# Changing a nanobody at its interface with FliT

The target is FliT, a flagellar protein from Bacillaceae. The site is largely helical, with some loop residues, and mixes hydrophobic side chains with charged and polar ones.

Target sequence: MSAVKILLEITKNLFDHVSKGLPKEEREPYIERLNELLDQRQAIMDKLPSEYSDEDQRMGQMIVKMNETIEPLLVRQFEEIKHNLSMMKKKKEKNVQYANPYQTLSADGMYFDKKN

Starting nanobody (VHH) sequence: QVQLVETGGGLVQAGGSLRLSCAASGRTKRLAGMAWFRQAPGTEREFVALIQIWLPPLYADSVKGRFVISRDNDKNMAYLQMNSLKSEDTAIYYCGARGFGLGSSSITPRDFQYWGQGTQVTVSS

Predicted starting complex, target first:
């Protein structure tokens, strides 16, 4: 199975997950799964070839099209998570640290902006 | 880290041509796209052209038919062939790169992680 086809399958899983939206309660399992999917995607993207067959090109276009839907949803969910963590800090002040789900995104390129 | 260096700017008469080059160095295997933006004094940085993985190039309407973006993946180079230059093309041209990620149709400067220092293009009449 080509790296592009594996990436397409991971992207479909990410699409389905993000399309469900942040749950109102018990968000940690959702965020953990989101980070797992993003990590899997990064790992496959690191293995992409330098040249693509016609079939890989068609699958690549499908991946980009789905990602155009995924990205706005991720940005919105990321901003909501960030806002909620900020509100928790103000109320609890200094004694509780949760793992920030954004820290499990790749070192290169899947962060949605350090300044957002 | 990726570093971008633009070359090829200069002074040219209206109707003339220039070819800009953008050389990427560092961790370049992860570049999903490369783009050209430009900025004239007193304006915001304006999209010019984008070349990215799997998709055809995109152009700003103001340059369609006159400018051609291309990419040499082996050399990690992007090029902008600028033909039929007009005085309104005068600007500093910046190369931008989208690091890790899938291609995107976004042309917003915030969505590009790496930038060069720019090269001046001046079109005289």
């Amino acid at each position: 199975m080509s790296a592009v086809k594996i990436l397409l399958e991971i992207t479909k899983n990410l699409f389905d997950h993000v399309s469900k939206g942040l749950p109102k309660e018990e968000r940690e399992p959702y965020i953990e799964r989101l980070n797992e999917l993003l990590d899997q995607r990064q790992a496959i993207m690191d293995k992409l070839p330098s040249e693509y067959s016609d079939e890989d090109q068609r699958m690549g276009q499908m991946i980009v099209k789905m990602n155009e839907t995924i990205e706005p949803l991720l940005v919105r969910q990321f901003e909501e998570i960030k806002h909620n963590l900020s509100m928790m800090k103000k109320k609890k002040e200094k004694n509780v640290q949760y793992a920030n789900p954004y820290q499990t995104l790749s070192a290169d390129g899947m962060y949605f902006d350090k300044k957002n | 880290q990726v570093q971008l260096v633009e070359t090829g700017g200069g002074l040219v008469q209206a109707g003339g041509s220039l070819r800009l080059s953008c050389a990427a160095s560092g961790r370049t295997k992860r570049l999903a796209g490369m783009a050209w933006f430009r900025q004239a004094p007193g304006t915001e940085r304006e999209f010019v052209a984008l070349i990215q993985i799997w998709l055809p190039p995109l152009y700003a309407d103001s340059v369609k038919g006159r400018f051609v973006i291309s990419r040499d993946n082996d050399k990690n180079m992007a090029y902008l062939q600028m033909n039929s230059l007009k005085s309104e093309d005068t600007a500093i041209y910046y190369c931008g790169a989208r690091g890790f990620g899938l291609g995107s149709s976004s042309i917003t400067p915030r969505d590009f992680q790496y930038w060069g220092q720019g090269t001046q293009v001046t079109v005289s009449s």

All structures and outcomes here come from comparing computed models of the interface, not from measurements. Numbering is sequential along each chain, rather than by an antibody scheme. Each mutant is compared with the parent sequence, the best design so far. The first parent has no reliable placement on FliT.

## Arginine 30 to lysine, isoleucine 53 to valine, glycine 103 to arginine

Together these changes are expected to help, and all are kept. The binder now settles into place: Val53 in CDR2 rests against target Tyr52, Arg103 in CDR3 forms a salt bridge with target Glu71, and Lys30 in CDR1 grazes target Asp46. No single change can take the credit.

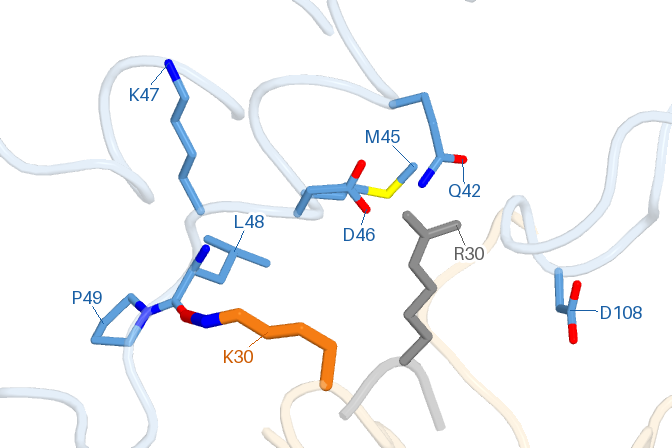
Arginine 30 to lysine near target Asp46 and Leu48, with the old side chain gray, the new one orange and target residues blue. Only one of the repeated predictions is pictured each time, with dashes for its possible hydrogen bonds; some don't hold up in repeat predictions, and the text doesn't count them.

## Serine 104 to aspartate

With aspartate, the modelled interface improves, and the change is carried forward. Serine only brushes target Val64, whereas aspartate packs against it and hydrogen-bonds to target Asn67, despite the like charge of target Asp108 nearby. The binder also shifts, gaining a salt bridge from Lys30 to target Asp46 and a hydrogen bond from the Gly101 backbone to target Arg41.

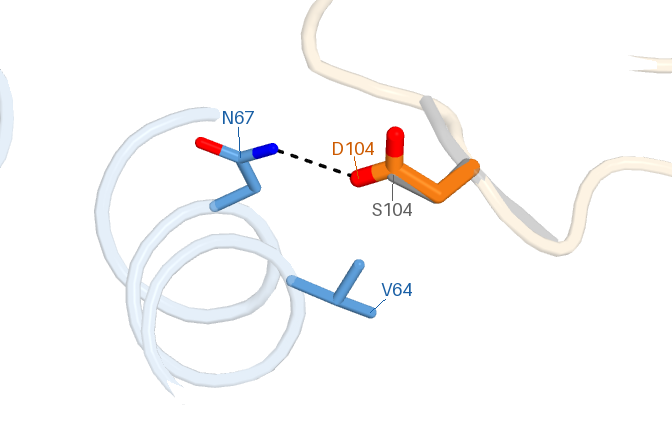
Serine 104 to aspartate beside target Val64 and Asn67.

## Lysine 30 to arginine, phenylalanine 100 to leucine

This mutant is far less likely to bind, by the model, so the parent sequence stays. Arginine keeps the salt bridge with target Asp46 but loses the packing there, while leucine retains target Met45 and loses Leu48. The binder shifts, and either change could be responsible.

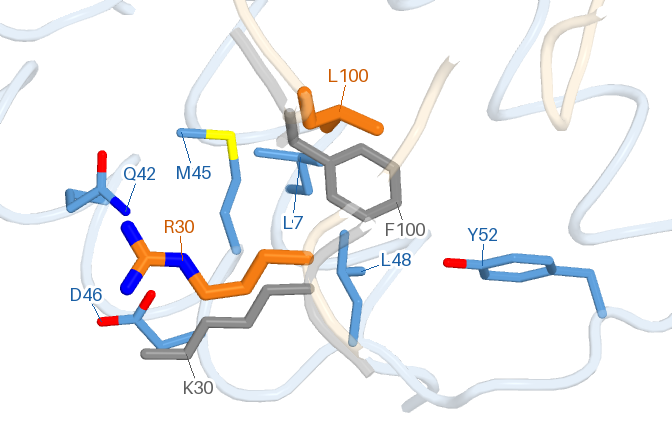
Lysine 30 to arginine and phenylalanine 100 to leucine near target Met45, Asp46 and Leu48.

## Serine 106 to glycine

Glycine is expected to help and joins the parent sequence. Neither residue makes lasting contact with FliT, so the effect may come indirectly from a more flexible CDR3. Binder Lys30 trades its salt bridge for a hydrogen bond to the backbone of target Leu48, and binder Asn73 gains one to the backbone of target Ser50.

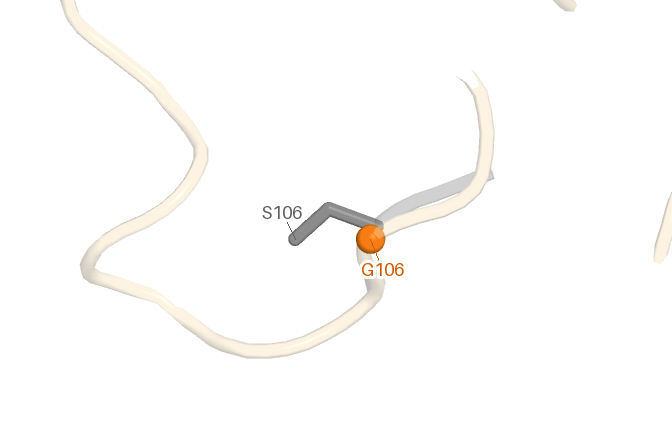
Serine 106 to glycine, with no target residue close enough to show.

## Leucine 55 to phenylalanine

The modelled interface deteriorates sharply, and the change is dropped. Leucine lies against target Val64, but with phenylalanine the binder cannot be placed reliably. The larger ring may be hard to accommodate in this particular parent.

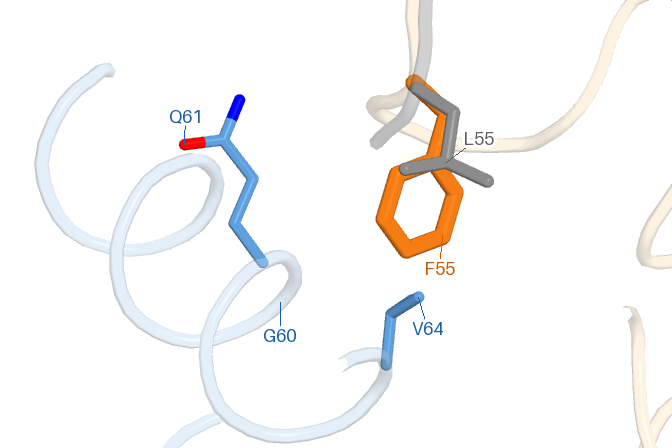
Leucine 55 to phenylalanine, overlaid on the parent's pose, near target Gln61 and Val64.

## Phenylalanine 100 to tryptophan, glycine 101 to tyrosine

This pair is expected to hurt badly and is discarded. In the parent, Phe100 contacts target Met45 and Leu48, and the Gly101 backbone hydrogen-bonds to target Arg41 and Asn67. No dependable pose remains, perhaps because the added bulk holds that backbone away.

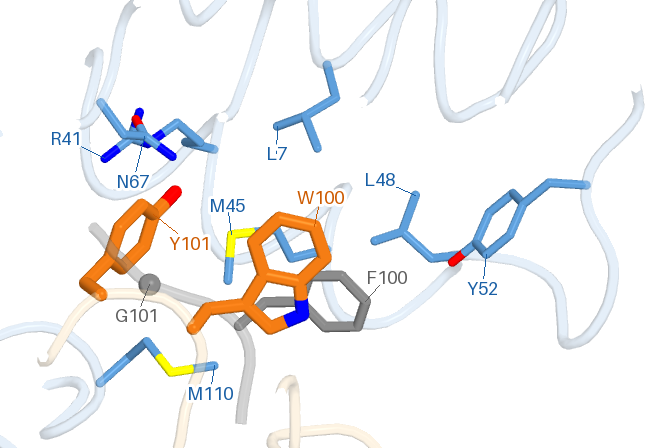
Phenylalanine 100 to tryptophan and glycine 101 to tyrosine, with target Arg41, Met45 and Asn67.

## Leucine 55 to glycine, leucine 102 to arginine, arginine 103 to lysine

By the model, binding becomes much less likely, and none of these is kept. The parent's Leu55 meets target Val64, its Leu102 meets target Asn67, Ile70, Glu71 and Phe112, and its Arg103 pairs with Glu71. The mutant's placement is uncertain, plausibly because it gives up hydrophobic packing.

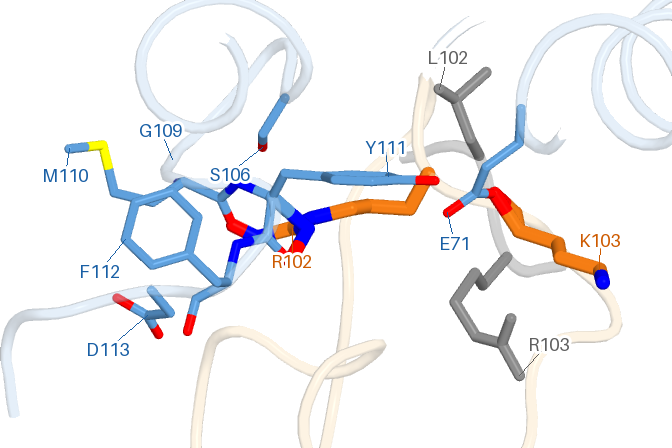
Leucine 102 to arginine and arginine 103 to lysine, with target Glu71 and Phe112.

## Tryptophan 54 to tyrosine, aspartate 104 to glycine

The modelled interface deteriorates severely, leaving the parent sequence in place. Binder Trp54 spans target Leu48, Tyr52, Gln57, Gly60 and Ile63, while Asp104 engages target Val64 and Asn67. Both replacements are smaller, and either might explain why no clear pose emerges.

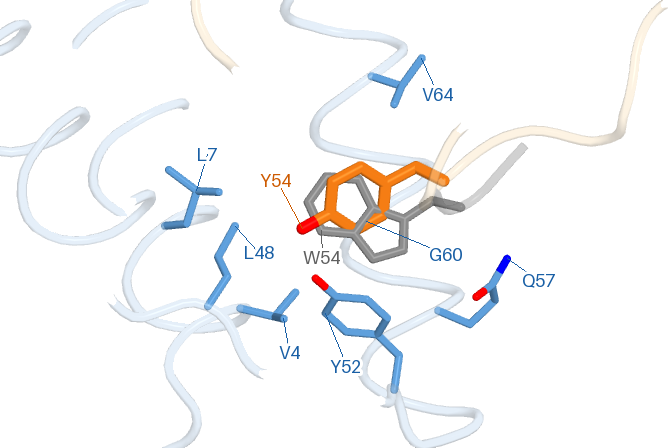
Tryptophan 54 to tyrosine, overlaid on the parent's pose, near target Leu48, Tyr52 and Gly60.

## Leucine 102 to tyrosine

Tyrosine is expected to hurt greatly and is not adopted. Leucine fits among target Asn67, Ile70, Glu71 and Phe112, whereas the mutant finds no convincing position. A rigid ring may be the wrong shape for this space.

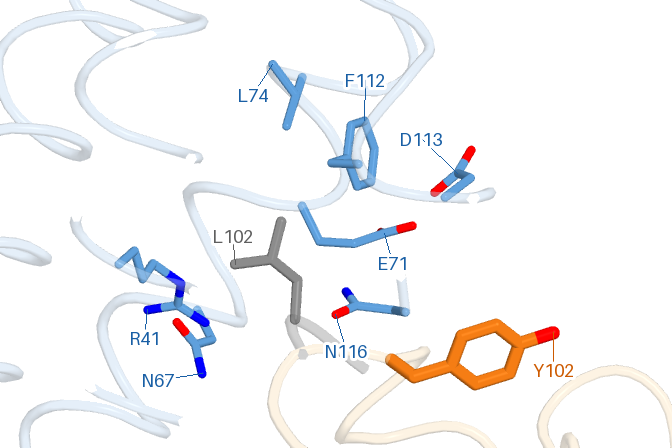
Leucine 102 to tyrosine, overlaid on the parent's pose, near target Asn67, Glu71 and Phe112.

## Leucine 55 to asparagine

The asparagine mutant is much less likely to bind, by the model, and is set aside. Its pose is unresolved. Asparagine is close to leucine in size, which suggests that its polar amide is a poor partner for target Val64.

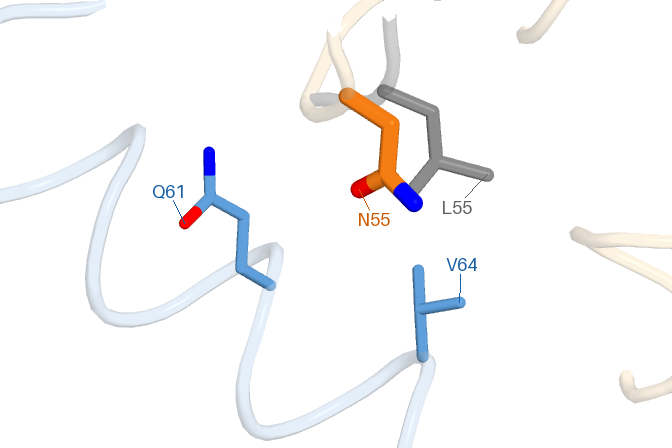
Leucine 55 to asparagine, with target Gln61 and Val64.

## Leucine 102 to proline

With proline, the modelled interface deteriorates steeply, so leucine stays. The packing around target Ile70 gives way to an uncertain placement. Proline has less reach and restricts the backbone, which could disturb the hydrogen bonds of binder Gly101 next door.

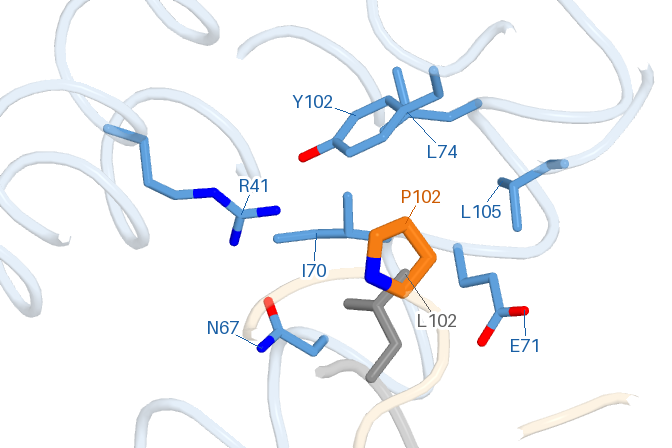
Leucine 102 to proline, with target Asn67, Ile70 and Glu71.

## Aspartate 104 to tyrosine

This change is expected to hurt considerably and is rejected. Tyrosine still touches target Val64, as binder Trp54 now does, but the hydrogen bond to target Asn67 disappears. A compact polar group seems to suit this spot better than a ring.

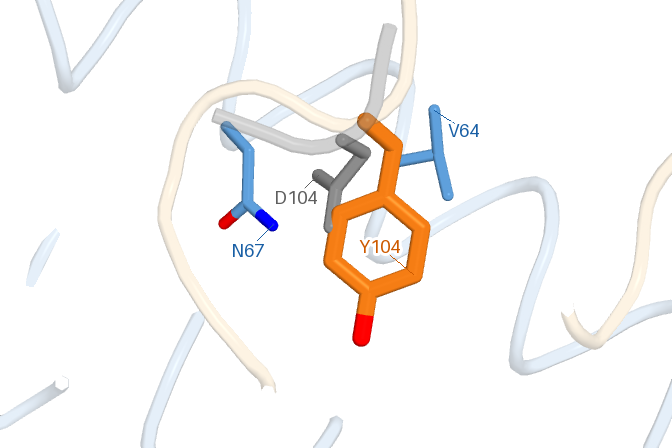
Aspartate 104 to tyrosine beside target Val64 and Asn67.

## Tryptophan 54 to tyrosine

On its own, tyrosine makes binding far less likely in the model, and tryptophan is retained. The binder loses its defined pose even with Asp104 present. The smaller ring probably cannot cover the broad patch around target Tyr52, Gly60 and Ile63.

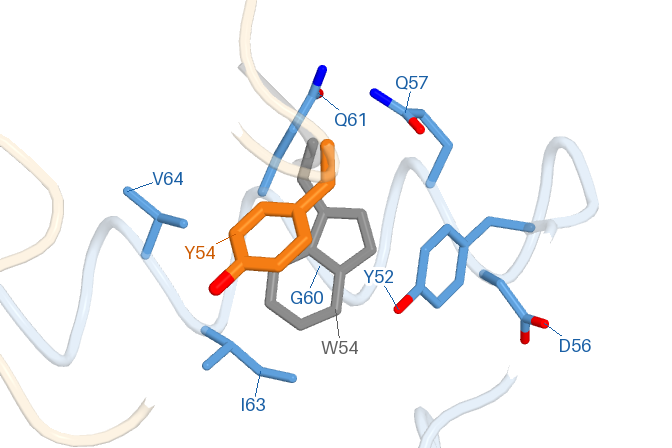
Tryptophan 54 to tyrosine, overlaid on the parent's pose, near target Tyr52, Gly60 and Ile63.

## Glutamine 52 to histidine, phenylalanine 100 to leucine

The modelled interface improves, and both changes enter the parent sequence. Binder position 52 has no steady contact before or after, while Leu100 keeps target Leu48 and loses Met45. As the binder shifts, its Lys30 regains the salt bridge with target Asp46 and its Ser105 hydrogen-bonds to target Glu68, though its Lys30, Asn73 and Asp104 lose their hydrogen bonds. Leu100 also appeared in an unfavorable pair, so its effect may depend on the surrounding sequence.

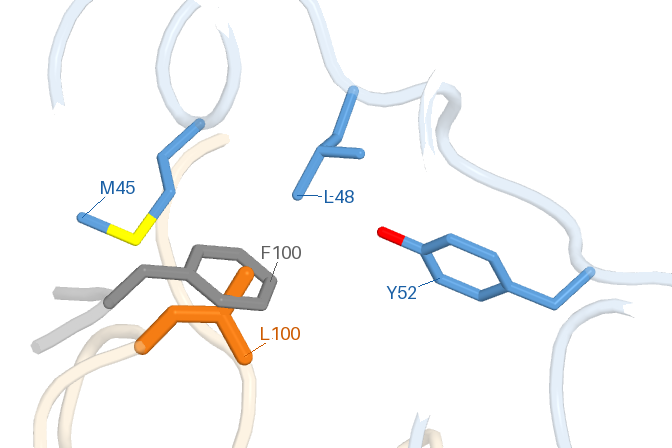
Phenylalanine 100 to leucine near target Met45, Leu48 and Tyr52.

## Leucine 55 to phenylalanine, leucine 102 to methionine

This mutant is more likely to bind, by the model, and becomes the parent. Phe55 touches target Gln61 and Val64, just as leucine does. Met102 keeps target Arg41, Asn67 and Glu71 and adds Ile70, perhaps because its flexible chain reaches further. Phe55 alone fared very poorly earlier, so Met102 or the intervening changes may make room for it.

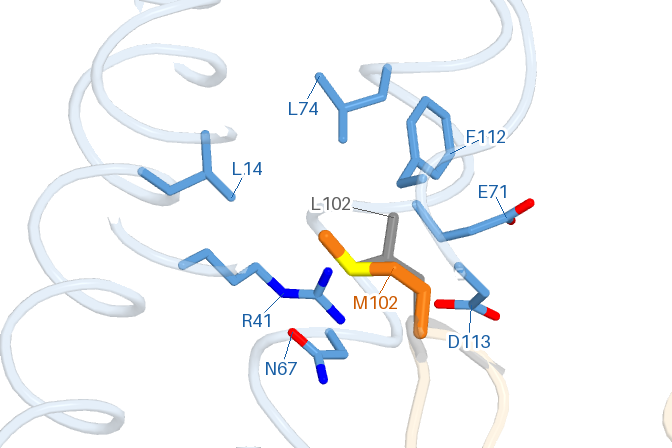
Leucine 102 to methionine among target Arg41, Asn67 and Glu71.

## Valine 53 to isoleucine, glycine 101 to lysine, methionine 102 to glutamine

These changes are expected to hurt severely and are abandoned. No trustworthy pose remains to preserve the contact of Val53 with target Tyr52. Lysine may crowd the backbone's approach to target Arg41 and Asn67, and glutamine is more polar than methionine, but the effects cannot be separated.

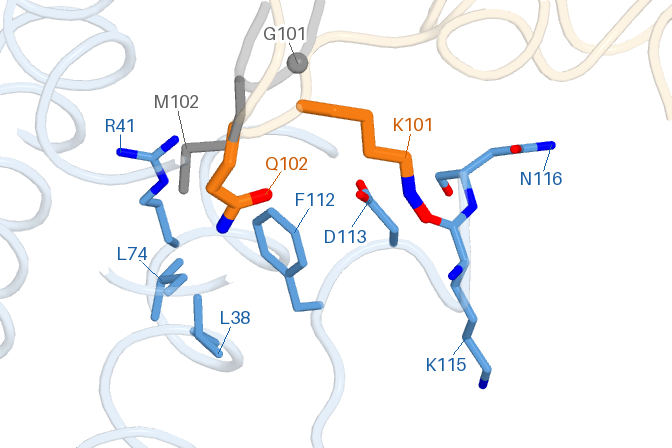
Glycine 101 to lysine and methionine 102 to glutamine, with target Arg41, Leu74 and Phe112.

## Leucine 100 to isoleucine, arginine 103 to tyrosine, tyrosine 114 to phenylalanine

The modelled interface deteriorates greatly, and the parent sequence stands. Ile100 packs against target Leu48, which leucine only grazes, and Tyr103 still meets target Glu71, though without a complementary charge. Phe114 loses a faint contact with target Asn116, and binder Asp104 leaves target Val64. These modest differences do not fully explain so large a decline.

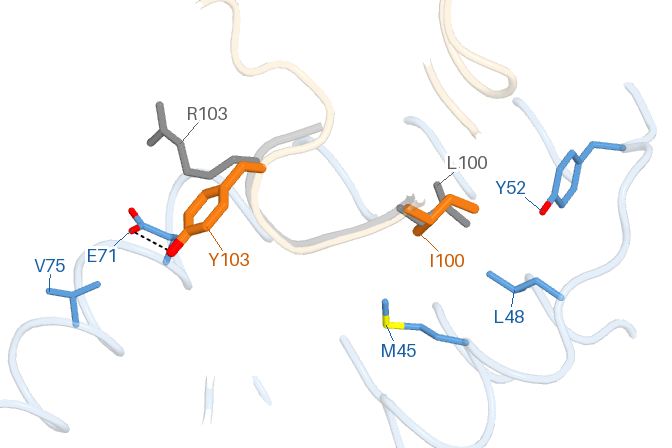
Leucine 100 to isoleucine and arginine 103 to tyrosine near target Leu48 and Glu71.

## The resulting design

The best design carries Lys30, His52, Val53, Phe55, Leu100, Met102, Arg103, Asp104 and Gly106. Its interface is confidently predicted, and by the model it is far more likely to bind than the starting nanobody.

Final sequence: QVQLVETGGGLVQAGGSLRLSCAASGRTKKLAGMAWFRQAPGTEREFVALIHVWFPPLYADSVKGRFVISRDNDKNMAYLQMNSLKSEDTAIYYCGARGLGMRDSGITPRDFQYWGQGTQVTVSS

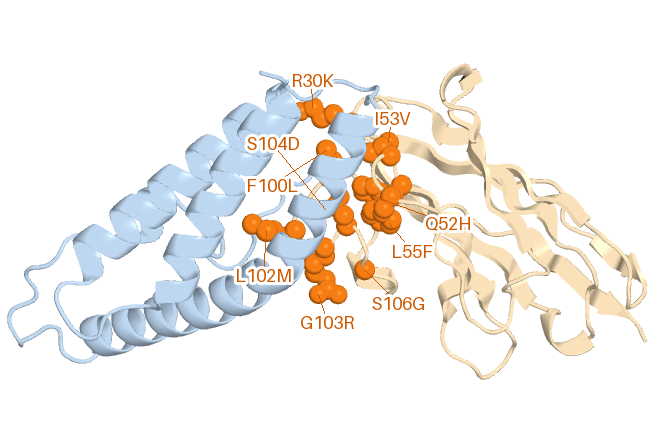
The final complex, with FliT pale blue, the binder pale orange and side chains that differ from the start as orange spheres.

## What FliT wants from a binder

The predictions favor a hydrophobic CDR2, with Val53 against target Tyr52, a broad tryptophan at 54 across target Tyr52, Gly60, Ile63 and Val64, and leucine or, depending on context, phenylalanine at 55.

In CDR3, they favor glycine at 101, whose backbone bonds to target Arg41 and Asn67, and a flexible nonpolar residue at 102. Polar and charged partners surround this core: binder Lys30 with target Asp46, Arg98 with target Asp113, Arg103 with target Glu71, and Ser105 with target Glu68. Aspartate is preferred at binder position 104, and glycine at 106.

The predictions argue against tyrosine at binder positions 54, 102 or 104, asparagine at 55 and proline at 102. Large side chains at 101 also look risky, although they were tried only alongside other changes.